The target was an MSP domain-containing protein from Poaceae.

Target sequence: MSNTLLRIYPSELKMPLELRKQNSSCMELFNKTDERVAFKVKTTNPNKYAVRPASGIVQPGQSCGIRVTMRAPKEMPADYQCKDKFLVQSTVVEDEATQKDIVPDMFRKAPGKIVEEFKMRVVYIPANPPSPVPEEAEEENESLDSDVDHEVEKPSTSNAVSTSVTA

Starting minibinder sequence: GNSEESSEEEREEEREELEEIAMEMIETAKDLMENAEDEEDIEMVRDMYENAKKFYEENKEKLVENPKLLEKFEKIIEEMKKFIEKNQ

Backbone model:
């Protein structure tokens, strides 16, 4: 509604929760405007998350992916609830603005300046099934589990053939 | 011996990471307080304050090696406390 500069996906940051293992989730910032848009990502718990990149400039009509990595949890939350939030600030910047110009004052609200804020909750989700052998332990790309998730598509394809032609 | 040297390199890297996190906490806390407008913003500062105090208690022994940063961190905790009290 008031987010006229960036379209931010997802509306909630879904973070796999797995004891003693770090996990990542991503958000995407799409610049809906014809202007260069600076952003800064903040969180209520910086010790728990690494955000890369935490700030930057998105060119007109382009997207920037943000990877959020959660430190390996030492304890499971009692109710599977997360209190953490992320805040994405955005504002239009001049053509000569660079990464070094991104300082906290850039996102201070002032008369005549458009500064928009998007608040994103963190929602814990089940981690993927355990990786098979250790070779995938160093991999965060969800190895072949995504292929397994697509087993359903084989039945869908067969029903398309269920037209009377093959009977 | 060599294991101690390797351990020292790991401690230096951990210390650098902790200092970066501390700086991020300081900057974020200041920004949240400066731009706060509604109850959700105030809740975010409150959560930030709790997280900063926990971080401080867990890591102050390693941060003592950078006393200027440690003082800034202690100051931002106090500033958040005052902010929260003012905005109950």
């Amino acid at each position: 509604m008031s987010n006229t500069l960036l379209r931010i996906y997802p509306s909630e940051l879904k973070m796999p929760l797995e004891l003693r293992k770090q996990n990542s989730s991503c958000m995407e910032l799409f610049n809906k405007t014809d202007e260069r848009v600076a952003f800064k990502v903040k969180t209520t718990n910086p010790n728990k998350y690494a955000v890369r990149p935490a700030s930057g400039i998105v060119q007109p009509g382009q997207s920037c992916g943000i990877r959020v990595t959660m430190r390996a949890p030492k304890e499971m939350p009692a109710d599977y609830q997360c209190k953490d939030k992320f805040l994405v600030q955005s504002t239009v910047v001049e053509d000569e603005a660079t990464q070094k110009d991104i300082v906290p004052d850039m996102f201070r609200k002032a008369p005549g300046k458009i500064v928009e804020e998007f608040k994103m909750r963190v929602v814990y989700i089940p981690a993927n099934p355990p990786s098979p052998v250790p070779e995938e332990a160093e991999e965060e790309n969800e190895s072949l589990d995504s292929d397994v998730d697509h087993e359903v598509e084989k039945p869908s394809t067969s029903n398309a053939v269920s037209t009377s032609v093959t009977a | 011996g060599n294991s101690e040297e390797s351990s020292e390199e790991e401690r230096e890297e951990e210390r650098e990471e902790l200092e970066e996190i501390a700086m991020e906490m300081i900057e974020t806390a200041k920004d949240l307080m400066e731009n706060a407008e509604d109850e959700e913003d105030i809740e975010m500062v409150r959560d930030m304050y709790e997280n900063a105090k926990k971080f401080y208690e867990e890591n102050k022994e390693k941060l003592v090696e950078n006393p200027k940063l440690l003082e800034k961190f202690e100051k931002i905790i106090e500033e958040m406390k005052k902010f929260i009290e003012k905005n109950q």

All structures and outcomes were computed rather than measured, with the effect of each edit inferred from a prediction of the complex.

## Step 1: D41E+M44H

The starting design served as the first template, the design to which edits were applied and against which they were judged. In its second helix, D41 formed a salt bridge with target K119 close to the like-charged E117, while M44 packed against target T44, K85 and K119. Binding of the D41E+M44H variant was predicted to be much weaker than that of the template. E41 kept the salt bridge, but H44 retained only K85. A rigid, polar ring may fit here less well than flexible methionine, although the two edits were not separated.

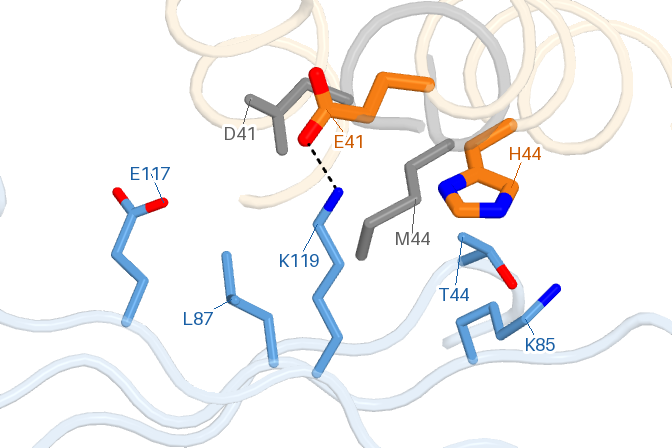
D41E+M44H near target T44, K85, L87, E117 and K119, with old side chains in gray, new ones in orange and target residues in blue. Each close-up shows one of several predicted models, with close polar atoms joined by dashes; the text counts only contacts that most of the models share.

## Step 2: M48E

Binder M48, a turn further along, rested on T44 and P46 of a target loop. For M48E, the prediction was of greatly weakened binding. The glutamate only grazed T44 and lost P46, probably because a charged group is poorly suited to covering the nonpolar parts of threonine and proline.

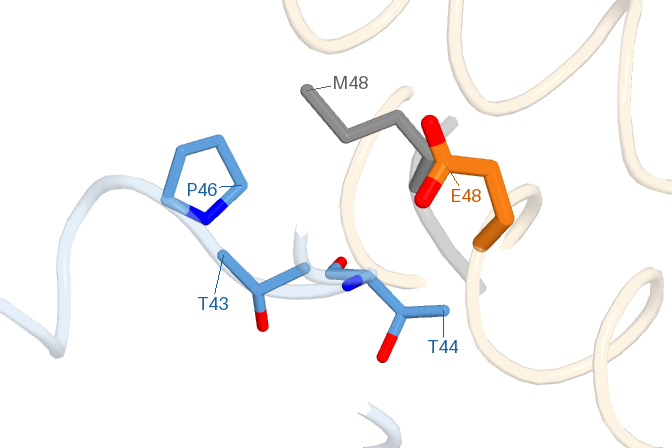
M48E beside target T43, T44 and P46.

## Step 3: M25R+N51F

M25, in the binder's first helix, packed against target P46 and N47. N51, in the second, hydrogen-bonded to the backbone of target T44 and touched N45. The modeled complex suggested that M25R+N51F loosened binding severely. The binder could not be placed with confidence, so no new contacts could be read. Phenylalanine cannot make the asparagine's hydrogen bond, and arginine brings charge to an uncharged patch, so either edit could have been responsible.

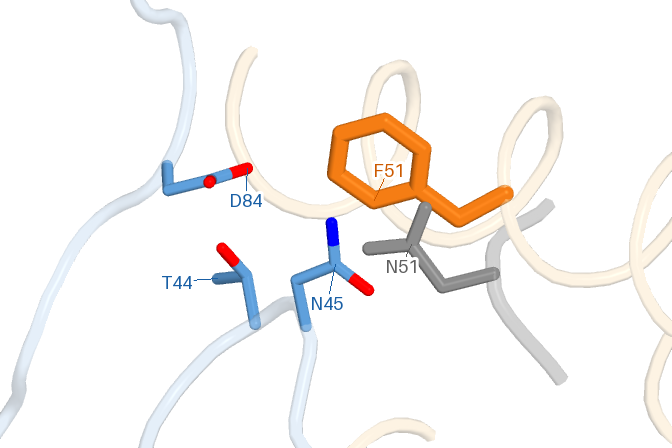
N51F with target T44, N45 and D84.

## Step 4: I21Y

I21, in the binder's first helix, lay against target N47. The computed effect of I21Y was unfavorable for binding. The tyrosine still packed on N47, and the contacts did not explain the loss.

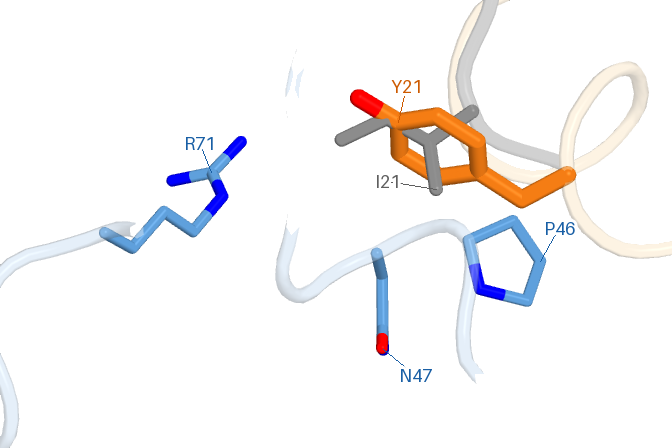
I21Y near target P46, N47 and R71.

## Step 5: M48G+N51L

This step replaced both M48, which covered target T44 and P46, and N51, which bonded to the T44 backbone. With M48G+N51L, predicted affinity fell sharply. G48 made no stable contact, L51 packed on T44 and N45 without the hydrogen bond, and the binder shifted, bringing its T28 against target T44. The lost packing, the lost bond and glycine's tendency to destabilize helices may all have contributed.

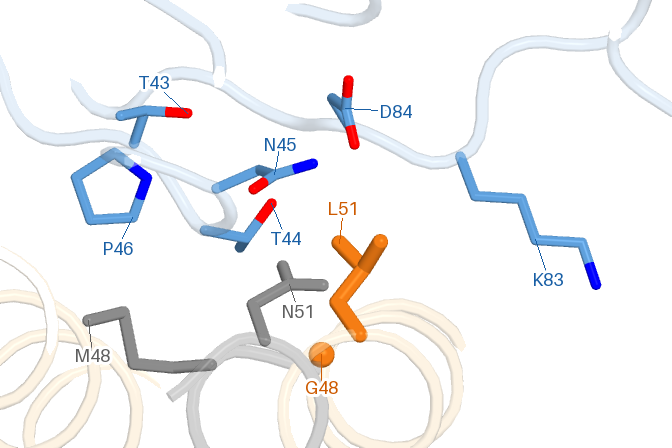
M48G+N51L with target T43, T44, N45, P46, K83 and D84.

## Step 6: F55A

F55, in the binder's second helix, packed against target N47. The F55A variant was expected to bind on a par with the template, which was retained. Alanine scarcely reached N47, suggesting that the ring's contact contributed little.

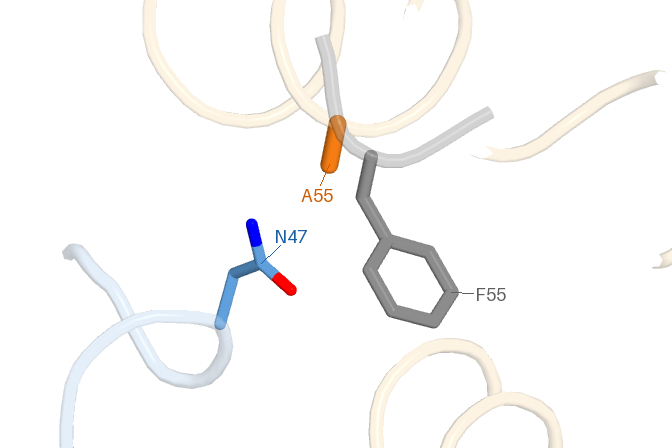
F55A beside target N47.

## Step 7: E40I

E40, near the start of the binder's second helix, packed on target K119 without forming a salt bridge. For E40I, the prediction was of improved binding, and this variant became the template. The isoleucine contacted both K85 and K119. Lysine carries its charge at the end of a hydrocarbon stem, and a compact nonpolar side chain plausibly packed better against these stems.

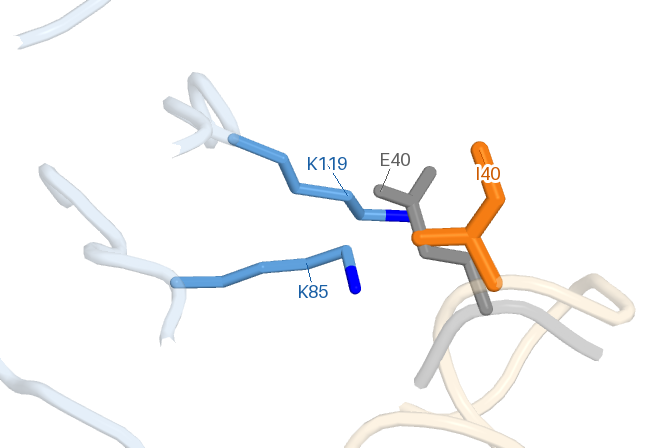
E40I with target K85 and K119.

## Step 8: D41Y

Binder D41, paired with target K119 and close to E117, was next changed alone. The model suggested that D41Y loosened binding greatly. The tyrosine packed on target L87 and E117 and hydrogen-bonded to Q89 and E117, but the surrounding network rearranged. Binder N35 lost its hydrogen bond to E117, and E37 its salt bridge to K109. Binder D38 switched from K119 to K109, while E43 took up K85 and K119. The bulky ring apparently displaced interactions worth more than those it created.

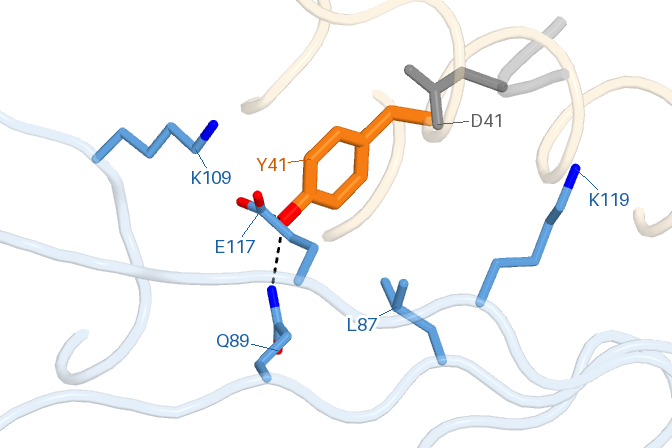
D41Y among target L87, Q89, K109, E117 and K119.

## Step 9: I40R

The template's I40 lay against target K85 and K119. Replacing it with arginine was computed to be unfavorable for binding. R40 made only marginal contact with K119, and the bond from binder N35 to E117 disappeared, although binder D47 gained a salt bridge to K85. Lost packing and repulsion from the lysines were the likely causes.

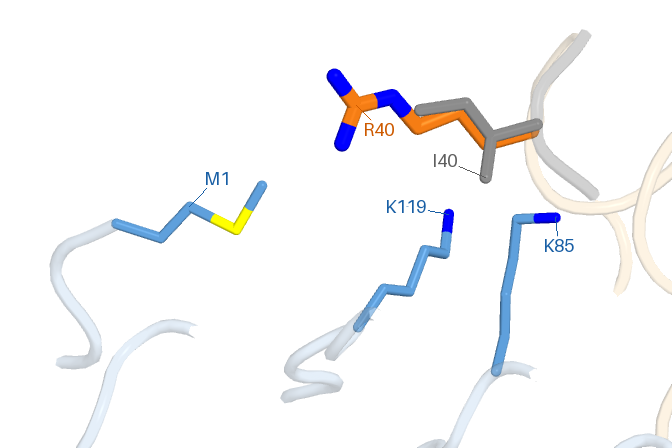
I40R with target M1, K85 and K119.

## Step 10: E34R

E34, late in the binder's first helix, formed a salt bridge with target R108. When E34R reversed the charge, predicted affinity was essentially preserved, and the template stayed as it was. R34 packed on R108 despite their like charges, implying that the salt bridge was dispensable.

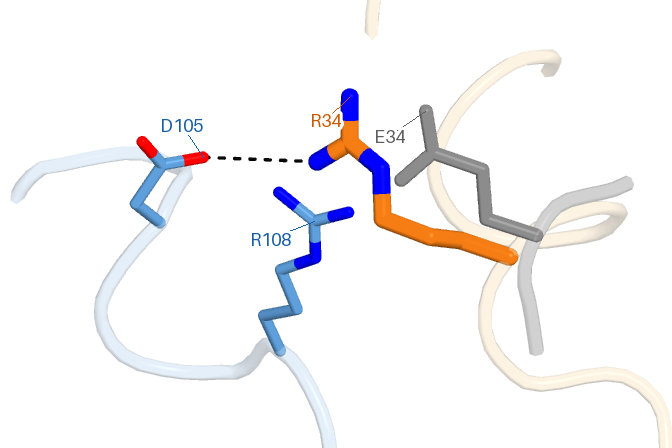
E34R near target D105 and R108.

## Step 11: M44N

Binder M44, which spanned target T44, K85 and K119, was now edited alone. Binding of the M44N variant was predicted to be weaker than that of the template. The asparagine merely brushed T44 and K85. Binder D38 lost its salt bridge to K119, D41 moved away from E117, and D47 gained contact with target K83. As with histidine earlier, a polar residue seemed unable to replace methionine's long nonpolar reach.

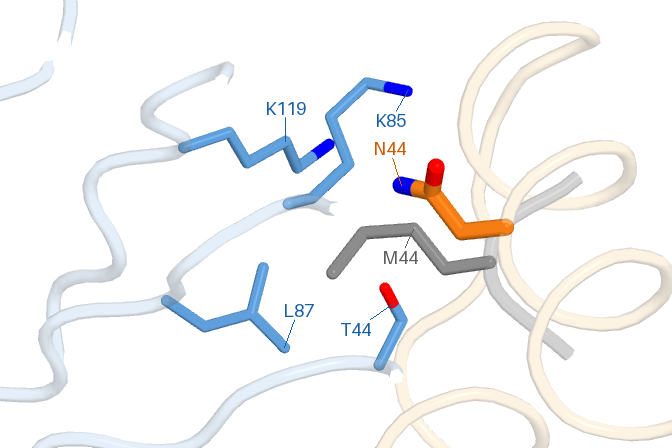
M44N with target T44, K85, L87 and K119.

## Step 12: M25F+E34A

In the template, M25 packed on target P46 and E34 paired with target R108. For M25F+E34A, the prediction was of improved binding, and both edits joined E40I in the template. F25 remained on P46, A34 packed on R108, and binder N35 gained hydrogen bonds to the backbone of target F107 and K109. Aromatic rings stack well on proline, and the small alanine may have let N35 approach the backbone, but neither edit could be credited alone.

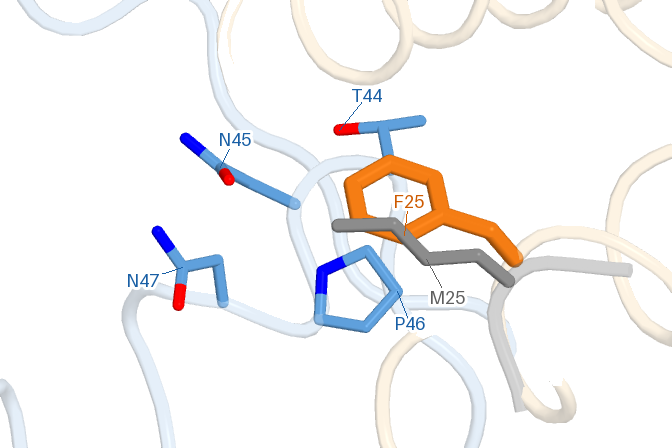
M25F beside target T44, N45, P46 and N47.

## Step 13: N35L+D38L

Besides its backbone bonds, binder N35 packed on target K109 and hydrogen-bonded to E117. D38, in the loop between the binder's helices, paired with target K119. The modeled complex suggested that N35L+D38L loosened binding substantially. L35 only skimmed L87 and E117, and L38 hardly reached K109. Binder D31 and A34 also lost R108, and E37 lost its salt bridge to K109. Leucine side chains form neither hydrogen bonds nor salt bridges, which probably explained why the pair undid this polar network.

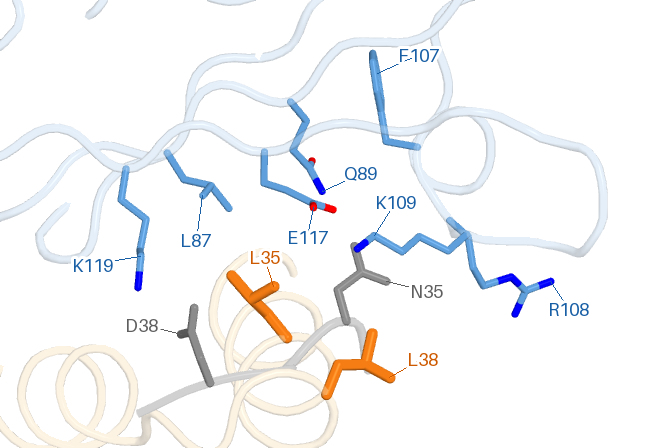
N35L+D38L with target L87, Q89, F107, R108, K109, E117 and K119.

## Step 14: L32F+I40E

L32, in the binder's first helix, made slight contact with target L87, and I40 packed on K119. The computed effect of L32F+I40E was neutral, so neither edit was kept. F32 packed on target K42, T43, T44 and L87, E40 formed a salt bridge with K119, and binder D31 gained packing on K42. Since isoleucine had earlier been favored over glutamate, a gain at position 32 may have offset a loss at 40, but L32F was never tried alone.

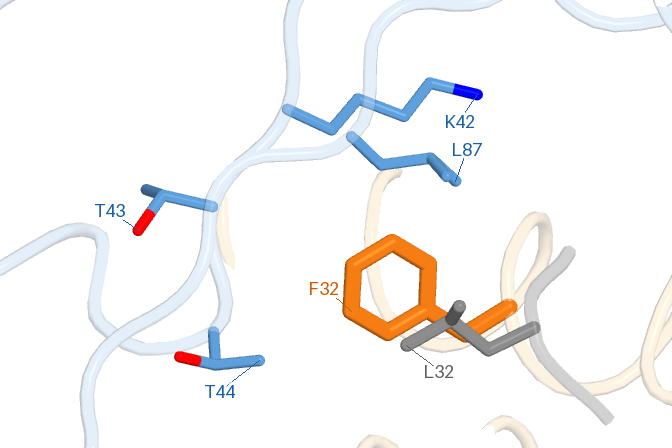
L32F against target K42, T43, T44 and L87.

## Step 15: D41S

In the template, D41 still paired with target K119 beside E117. With D41S, predicted affinity held roughly steady, and the edit was not adopted. S41 hydrogen-bonded to K119, and binder I40 regained contact with K85. Relief from repulsion by E117 may have balanced the lost salt bridge, which suggested that the tyrosine's problem had been bulk more than missing charge.

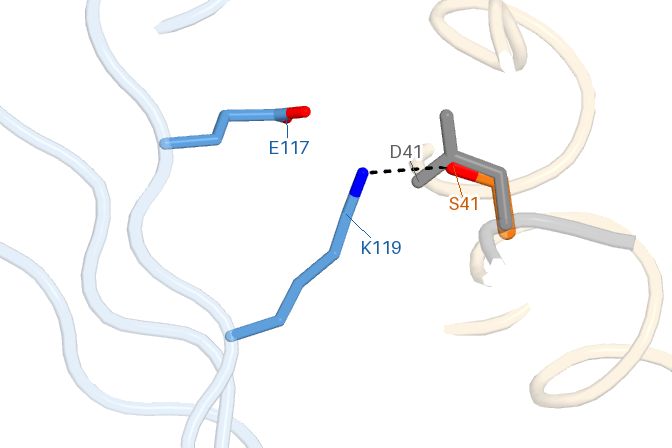
D41S with target E117 and K119.

## The final design and the target's preferences

The best design carried M25F+E34A+E40I. It was predicted to bind far better than the starting design, and its interface was modeled with confidence.

Final sequence: GNSEESSEEEREEEREELEEIAMEFIETAKDLMANAEDEIDIEMVRDMYENAKKFYEENKEKLVENPKLLEKFEKIIEEMKKFIEKNQ

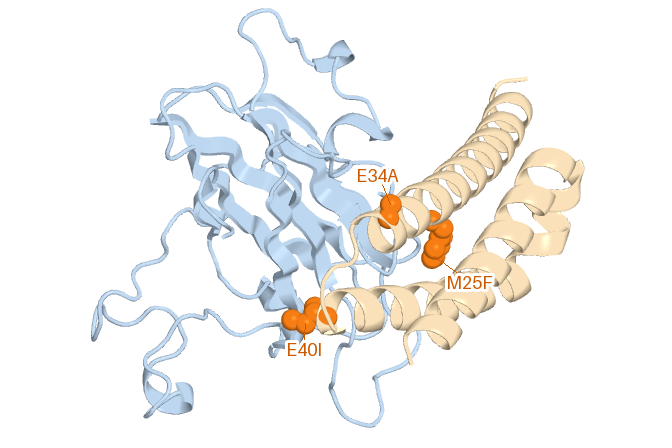
The final complex, with the target in pale blue, the binder in pale orange and the side chains that differ from the start as orange spheres.

The predictions favored nonpolar cover for the target's T44–P46 loop and the stems of K85 and K119. On the binder, this meant methionine at 44 and 48, isoleucine at 40 and, on the evidence of a paired edit, phenylalanine at 25. They also favored keeping polar side chains where these made specific bonds: N51 to the T44 backbone, N35 to E117 and the backbone of F107 and K109, and D38 to K119. These three were changed only in paired edits, so their individual importance remained uncertain.

Binder position 41 suited a small polar residue, either aspartate or serine. Position 34 did not need its negative charge, and position 55 did not need its ring. The predictions argued against polar or charged replacements at 44 and 48, arginine at 40, tyrosine at 21 or 41, and leucines at 35 and 38 together. Added contacts were no guarantee of better predicted binding, particularly when they disturbed the polar network around target K109, E117 and K119.